Designing a minibinder against a DUF768 domain-containing protein

How does a small helical protein grip a surface where charged side chains, nonpolar patches and exposed loop backbone lie side by side? Any polar group it covers gives up water and needs a new partner, while nonpolar groups need a close fit. That is the problem posed by this site on a DUF768 domain-containing protein from Devosiaceae.

The target sequence is: MHDLYGWLNEQNGGIRTYAEFHRKAQQLAREDAENAAILALLGRVAARFVARYEGEPLPVDNASDAVVEFRDLLNKATEITSASDTDKLAFANMVATFDLPGVKTN

The starting binder sequence is: GLTKEEKAKKKLLERIELIEHLLNNENASAEDIEYDVKNFKKAFKKQKKHLSKEDKKEVKKEIKKLVKDIKKSEKVSEKAIKILEKAIKEL

Computed backbone of the complex, before any changes:
């Protein structure tokens, strides 16, 4: 989890950033059984962003906003790994319905 | 809403704008640029038939500018340049 956050902080926030994040999160989910569900859900957030913006253009403002929001989300994910089971479940439920800017349009 | 012509122009110009934005990012590689140029190619093939003569001229101008900016950068991909130059010829 922490290494994935560090990697994301070094990314440019283009569409390829999220495609690579999804691939990395899927791989880590296979290696980290305790965090696998959260990693899979974070990967899904990234995958939905890719699907939306490969088909439609990504406005520059949305790219800038999305990378900030996704970094914040992943920072919370690293903090939640040491939290109570109740807090982990609440976080997972929030991530399961979370979308980055512009993904939910229509 | 937008007409089909306005949508086609918007879809192409916004993709060019994102690529120009990424060129200015220190963490963007030639591979990142090529990824978004490939996405532009797919959109261009679909949308070029919906452009007016005036919009084709504007899009052509913006693609030429993008090619110049990519060549000035350290983020050059031969495939990306070929895609963009072919698009210029088709306009």

All structures and outcomes here come from computer prediction, and none was measured. Each step makes one replacement in the best design so far and is judged against that design.

What happens when R15A shortens a side chain in the binder's first helix? Predicted binding is stronger, and the replacement is kept. Arg15 hydrogen-bonds to the backbone of target Glu54 and rests on target Pro57, whereas Ala15 only grazes the proline. Elsewhere, binder Lys11 gains a salt bridge to target Glu56, binder Leu18 reaches target Val60, and binder Asn39 bonds to the backbone of target Tyr53. Binder Glu14 leaves target Pro57, and binder Tyr35 loses its bond to target Glu54. Removing bulk may let the surfaces settle together more comfortably.

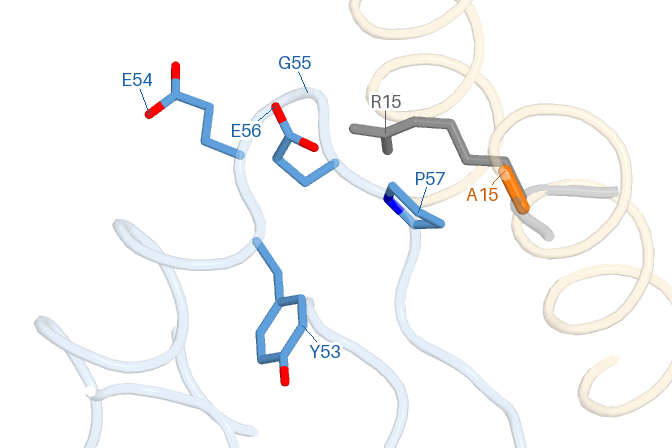
R15A beside target Tyr53 through Pro57, with the old side chain gray, the new one orange and target residues blue. Here and below, any dashes link polar atoms that lie close in one sampled model; the text follows the consensus of the predictions, so the two can differ.

How does K46Y, in the binder's second helix, fare? It is predicted to be harmful, so Lys46 stays. The lysine forms a salt bridge with target Glu56, while the neutral tyrosine finds no lasting contact. Losing the charge pair is the likely cost.

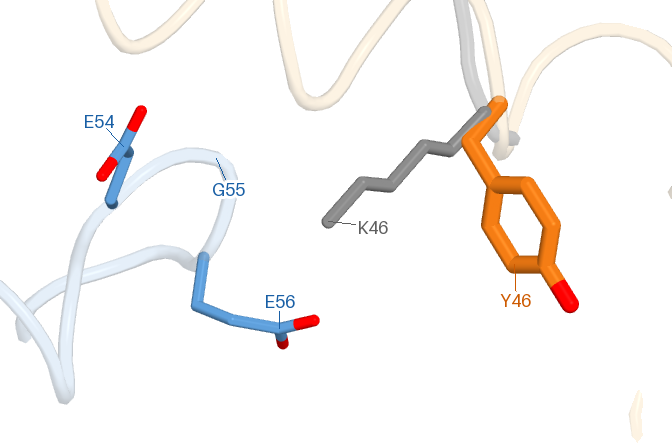
K46Y with target Glu54, Gly55 and Glu56.

What follows when N39K puts a long, positive side chain in the second helix? Predicted binding is far weaker, and the replacement is dropped. Binder Asn39 hydrogen-bonds to the backbone of target Tyr53, Gly55 and Glu56 and lies against target Glu54. With lysine, the binder cannot be placed reliably on the target. A short amide can both donate and accept hydrogen bonds, which probably suits this turn in a way lysine cannot.

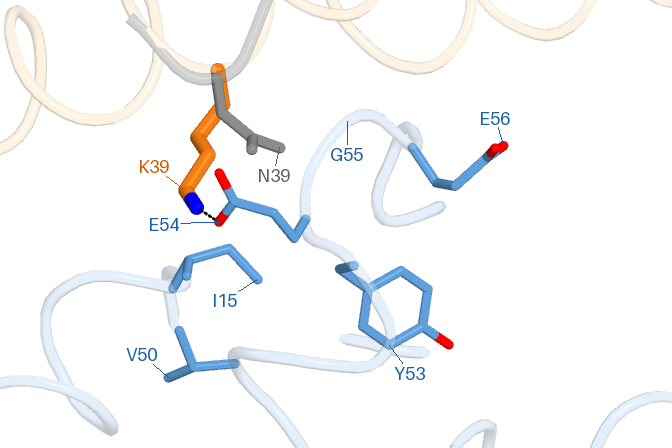
N39K with target Ile15, Val50 and Tyr53 through Glu56.

What is the effect of D32N, which removes a charge from the second helix while preserving shape? It is predicted to be very harmful, and Asp32 remains. This binder aspartate hydrogen-bonds to target Asn12 and forms a salt bridge with target Arg16. The asparagine variant has no dependable bound arrangement. Since the side chains are so alike in size, the carboxylate itself appears to matter.

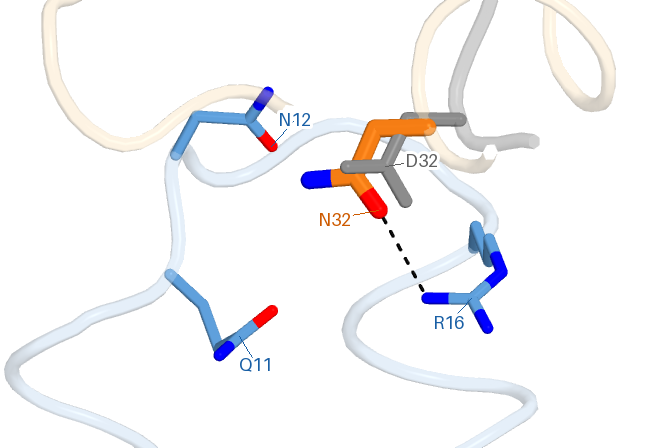
D32N with target Gln11, Asn12 and Arg16.

And E31W, which puts a large aromatic ring at the neighbouring binder position? Predicted binding is weaker, so it is set aside. Glu31 forms a salt bridge with target Arg16 in this design, and tryptophan only brushes that residue. The cost could come from the lost pairing or from a bulky ring with little to rest on; this step cannot separate them.

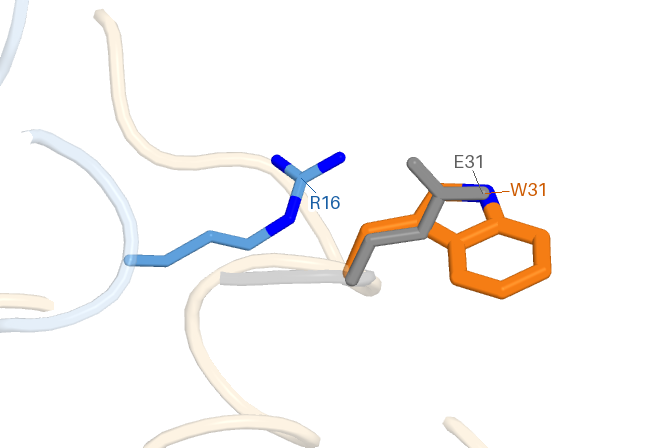
E31W with target Arg16.

What does A15D do on returning to the binder's first helix? It is predicted to be very harmful, and Ala15 is retained. Aspartate touches target Pro57 more fully than alanine does, and binder Glu14 regains that proline, but binder Lys42 loses contact with target Gly55. A plausible explanation is that a carboxylate sits poorly against a nonpolar ring in an already acidic loop.

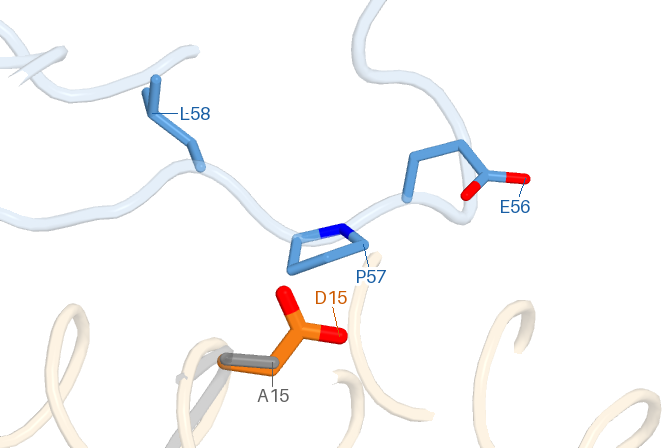
A15D with target Glu56, Pro57 and Leu58.

How does the binder respond to Y35Q, an exchange of ring for amide in its second helix? Predicted binding is much weaker, so the tyrosine stays. Tyr35 lies across target Ile15, Arg16 and Ala19, and with glutamine no trustworthy complex emerges. The broad ring probably covers this part of the target helix better than a narrow, polar chain can.

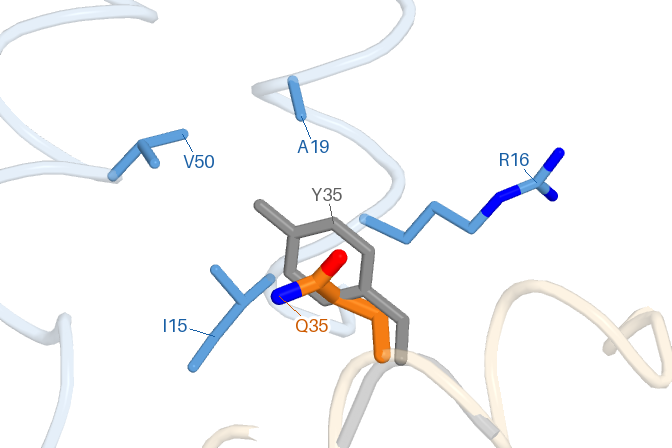
Y35Q laid onto the earlier design's pose, with target Ile15, Arg16, Ala19 and Val50.

Does shortening an acid in the first helix, E17D, make a difference? It is predicted to be harmless but brings no gain, and Glu17 is kept. The binder's glutamate rests against target Val60, which aspartate scarcely reaches. That particular contact seems to contribute little.

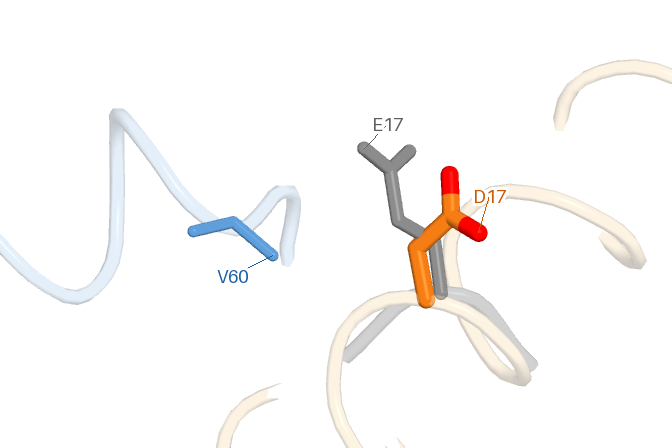
E17D with target Val60.

What comes of N25D, which adds a negative charge to the loop between the binder's first and second helices? It is predicted to be helpful and joins the best design so far. Both side chains sit against target Asn12. Nearby, binder Asn27 trades a hydrogen bond to the backbone of target Glu10 for one from its own backbone to target Asn12. The benefit may therefore come from how the loop sits.

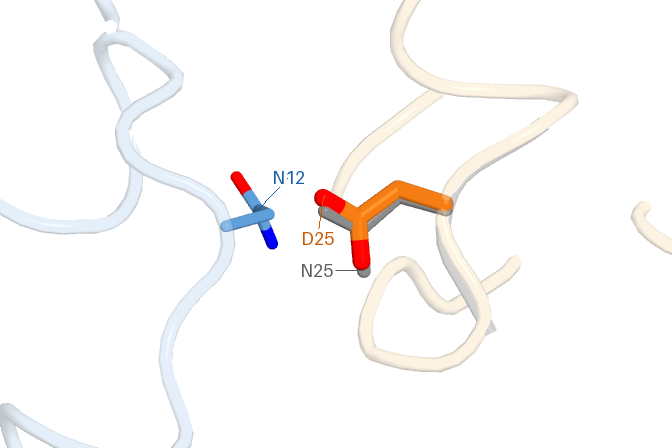
N25D with target Asn12.

What if K46R exchanges one positive side chain for another in the second helix? Predicted binding is essentially unchanged, and binder Lys46 stays. Arginine preserves the salt bridge to target Glu56, touches target Gly55 and adds hydrogen bonds to the backbone of target Glu54 and Gly55. Taken with the tyrosine result, this suggests that the charge pair matters and the extra contacts add little.

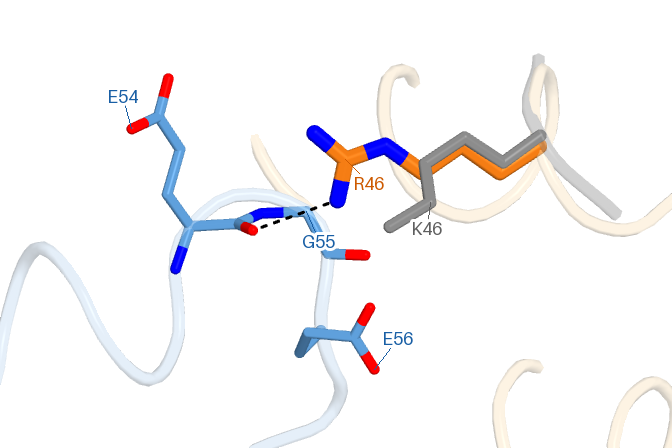
K46R with target Glu54, Gly55 and Glu56.

How does A28E, in the binder's loop, turn out? Predicted binding is far weaker, and it is not adopted. Ala28 nestles against target Asn12. Glutamate hydrogen-bonds to that residue, but binder Asn27 loses its backbone bond to it, and binder Leu22 parts from target Gly14. The larger, charged side chain appears to gain its bond at its neighbours' expense.

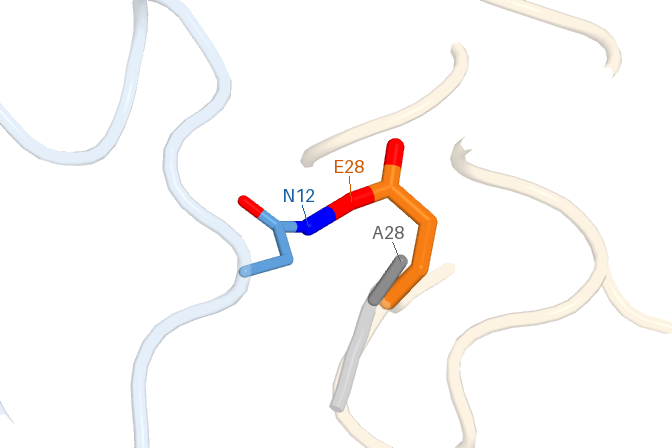
A28E with target Asn12.

What about I33L, which moves a side-chain branch in the second helix? It is predicted to be harmful, so binder Ile33 remains. Neither residue makes a persistent contact with the target, and the only interface change is a salt bridge gained between binder Glu31 and target Arg16. The contacts do not explain this result.

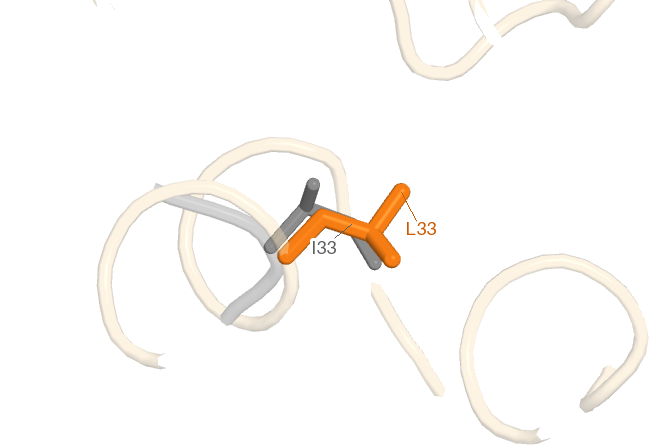
I33L, with no target residue near enough to be drawn.

What results when D36F replaces a small acid in the second helix with a nonpolar ring? Predicted binding is much weaker, and the variant is discarded. Binder Asp36 only just reaches target Gly14 and Ile15, and with phenylalanine the binder's position becomes uncertain. The ring may be too bulky here, and it offers no hydrogen-bonding partner to the nearby target backbone.

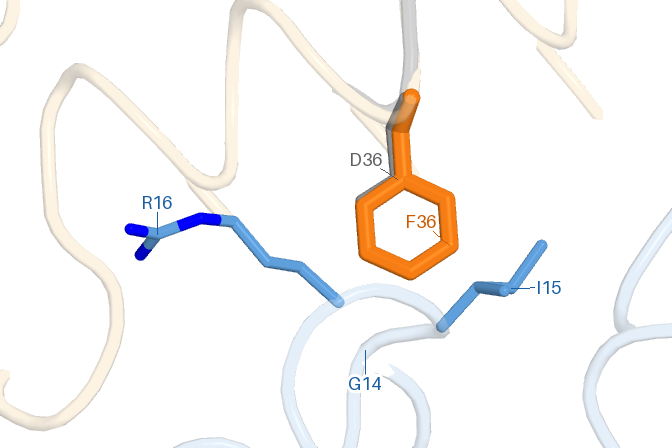
D36F laid onto the earlier design's pose, with target Gly14, Ile15 and Arg16.

How does the binder's loop take a shorter acid, A28D? This is predicted to be very harmful, and Ala28 stays. Aspartate keeps the contact with target Asn12 and adds a hydrogen bond, but binder Asn27 and Asp32 lose their own bonds to that residue. Binder Leu22 again leaves target Gly14. Both acids seem to disturb the arrangement that alanine permits, whether through size or charge.

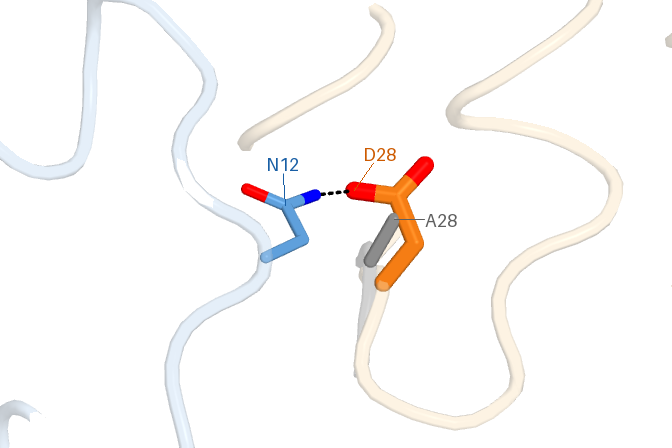
A28D with target Asn12.

Where does A43Q, lengthening a side chain in the second helix, lead? Predicted binding is weaker, so the alanine is retained. Binder Ala43 lightly touches target Gly55, while glutamine extends to target Pro57. Binder Lys11 loses its salt bridge with target Glu56, and binder Asn27 switches its hydrogen bond from target Asn12 back to the backbone of target Glu10. The added bulk may shift the binder across the site.

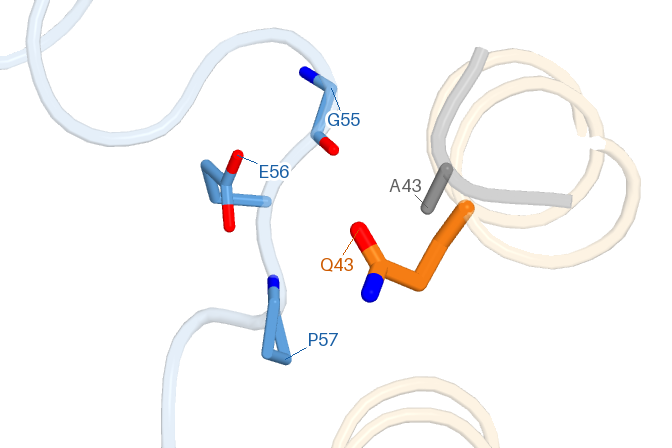
A43Q with target Gly55, Glu56 and Pro57.

What does reversing a charge with E31R do in the second helix? It is predicted to be harmless, though without benefit, and Glu31 stays. In the best design so far, this binder glutamate only skims target Arg16. Arginine lies against that residue despite their like charges. A negative charge thus seems dispensable here, so the earlier tryptophan result may owe more to the ring.

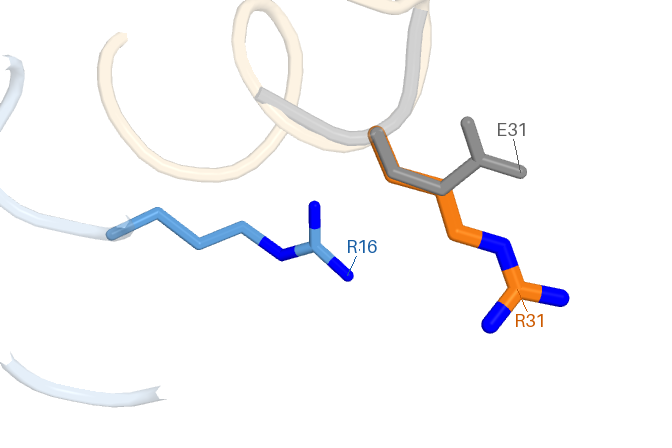
E31R with target Arg16.

How does L22I, in the binder's first helix, compare? Predicted binding is weaker, and leucine is kept. Leu22 touches target Asn12 and Gly14, but isoleucine reaches only Asn12. Binder Asn27 also loses its contact with target Glu10 and its backbone bond to target Asn12, and binder Ala28 comes away from that asparagine. Branching nearer the backbone probably unsettles the adjoining loop.

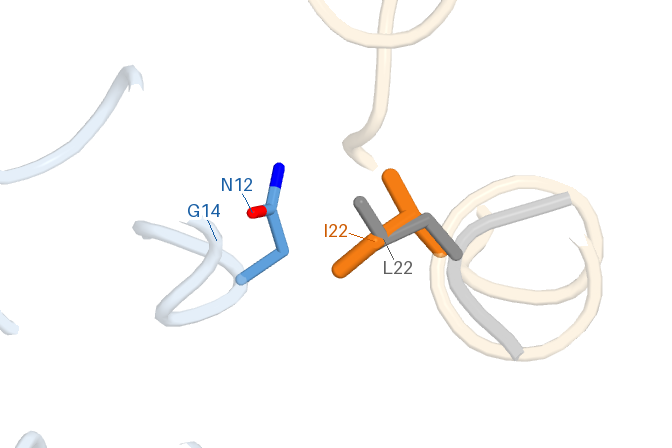
L22I with target Asn12 and Gly14.

What happens when D36E lengthens an acid in the second helix? It is predicted to be helpful and is carried forward. Where binder Asp36 hardly meets target Gly14 and Ile15, glutamate lies against them and hydrogen-bonds to the backbone of target Ile15 and Arg16, although binder Leu22 loses its contact with target Gly14. The extra methylene likely brings the carboxylate to the start of a target helix, where free backbone NH groups welcome an acceptor, something phenylalanine cannot supply.

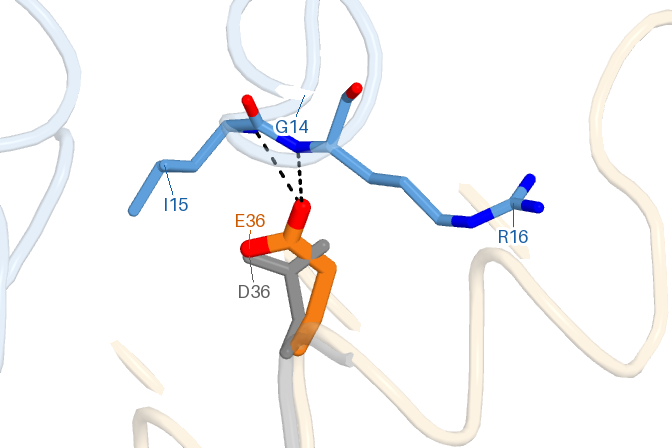
D36E with target Gly14, Ile15 and Arg16.

The best design overall combines R15A, N25D and D36E. Its predicted binding is far stronger than that of the starting binder, and its interface is modelled with confidence.

Its sequence is: GLTKEEKAKKKLLEAIELIEHLLNDENASAEDIEYEVKNFKKAFKKQKKHLSKEDKKEVKKEIKKLVKDIKKSEKVSEKAIKILEKAIKEL

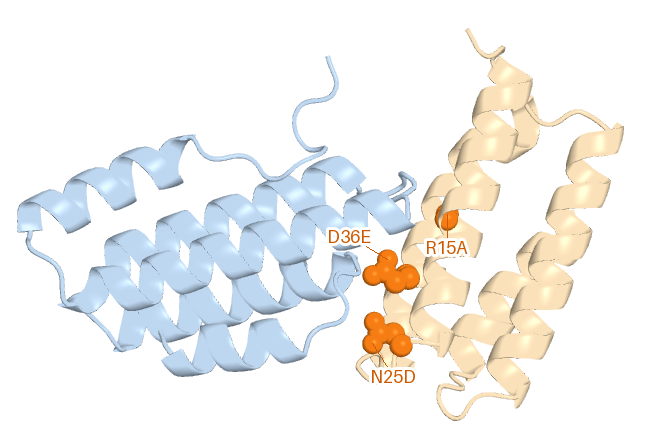
The whole final complex, with the target pale blue, the binder pale orange and the side chains changed by R15A, N25D and D36E as orange spheres.

What, then, does this target want from a binder? The predictions favor a second helix whose side chains closely match their partners in length and chemistry. Binder Asp32 offers a carboxylate to target Asn12 and Arg16, and binder Tyr35 spreads a ring over target Ile15, Arg16 and Ala19. Binder Glu36 is long enough to reach the backbone of that same target helix, while binder Asn39 presents a short amide to the backbone around target Gly55. A positive side chain at binder position 46, either lysine or arginine, pairs with target Glu56.

Around target Asn12, the predictions favor binder Leu22, Asp25 and Ala28. Alanine is also preferred, among the residues tried, at binder positions 15 and 43, which face the target's acidic loop. Binder Lys11 and Lys42 form salt bridges with that loop, and binder Leu18 and His21 cover target Val60, though no replacement tests these positions directly.

There is some freedom at binder position 17, which accepts aspartate, and position 31, which accepts arginine. The predictions disfavor aspartate at binder position 15, either acid at 28, large rings at 31 and 36, leucine at 33 and glutamine at 43, as well as giving up the charge at 32 or 46, the ring at 35 or the amide at 39. They also argue against gaining a new contact at the expense of those around it.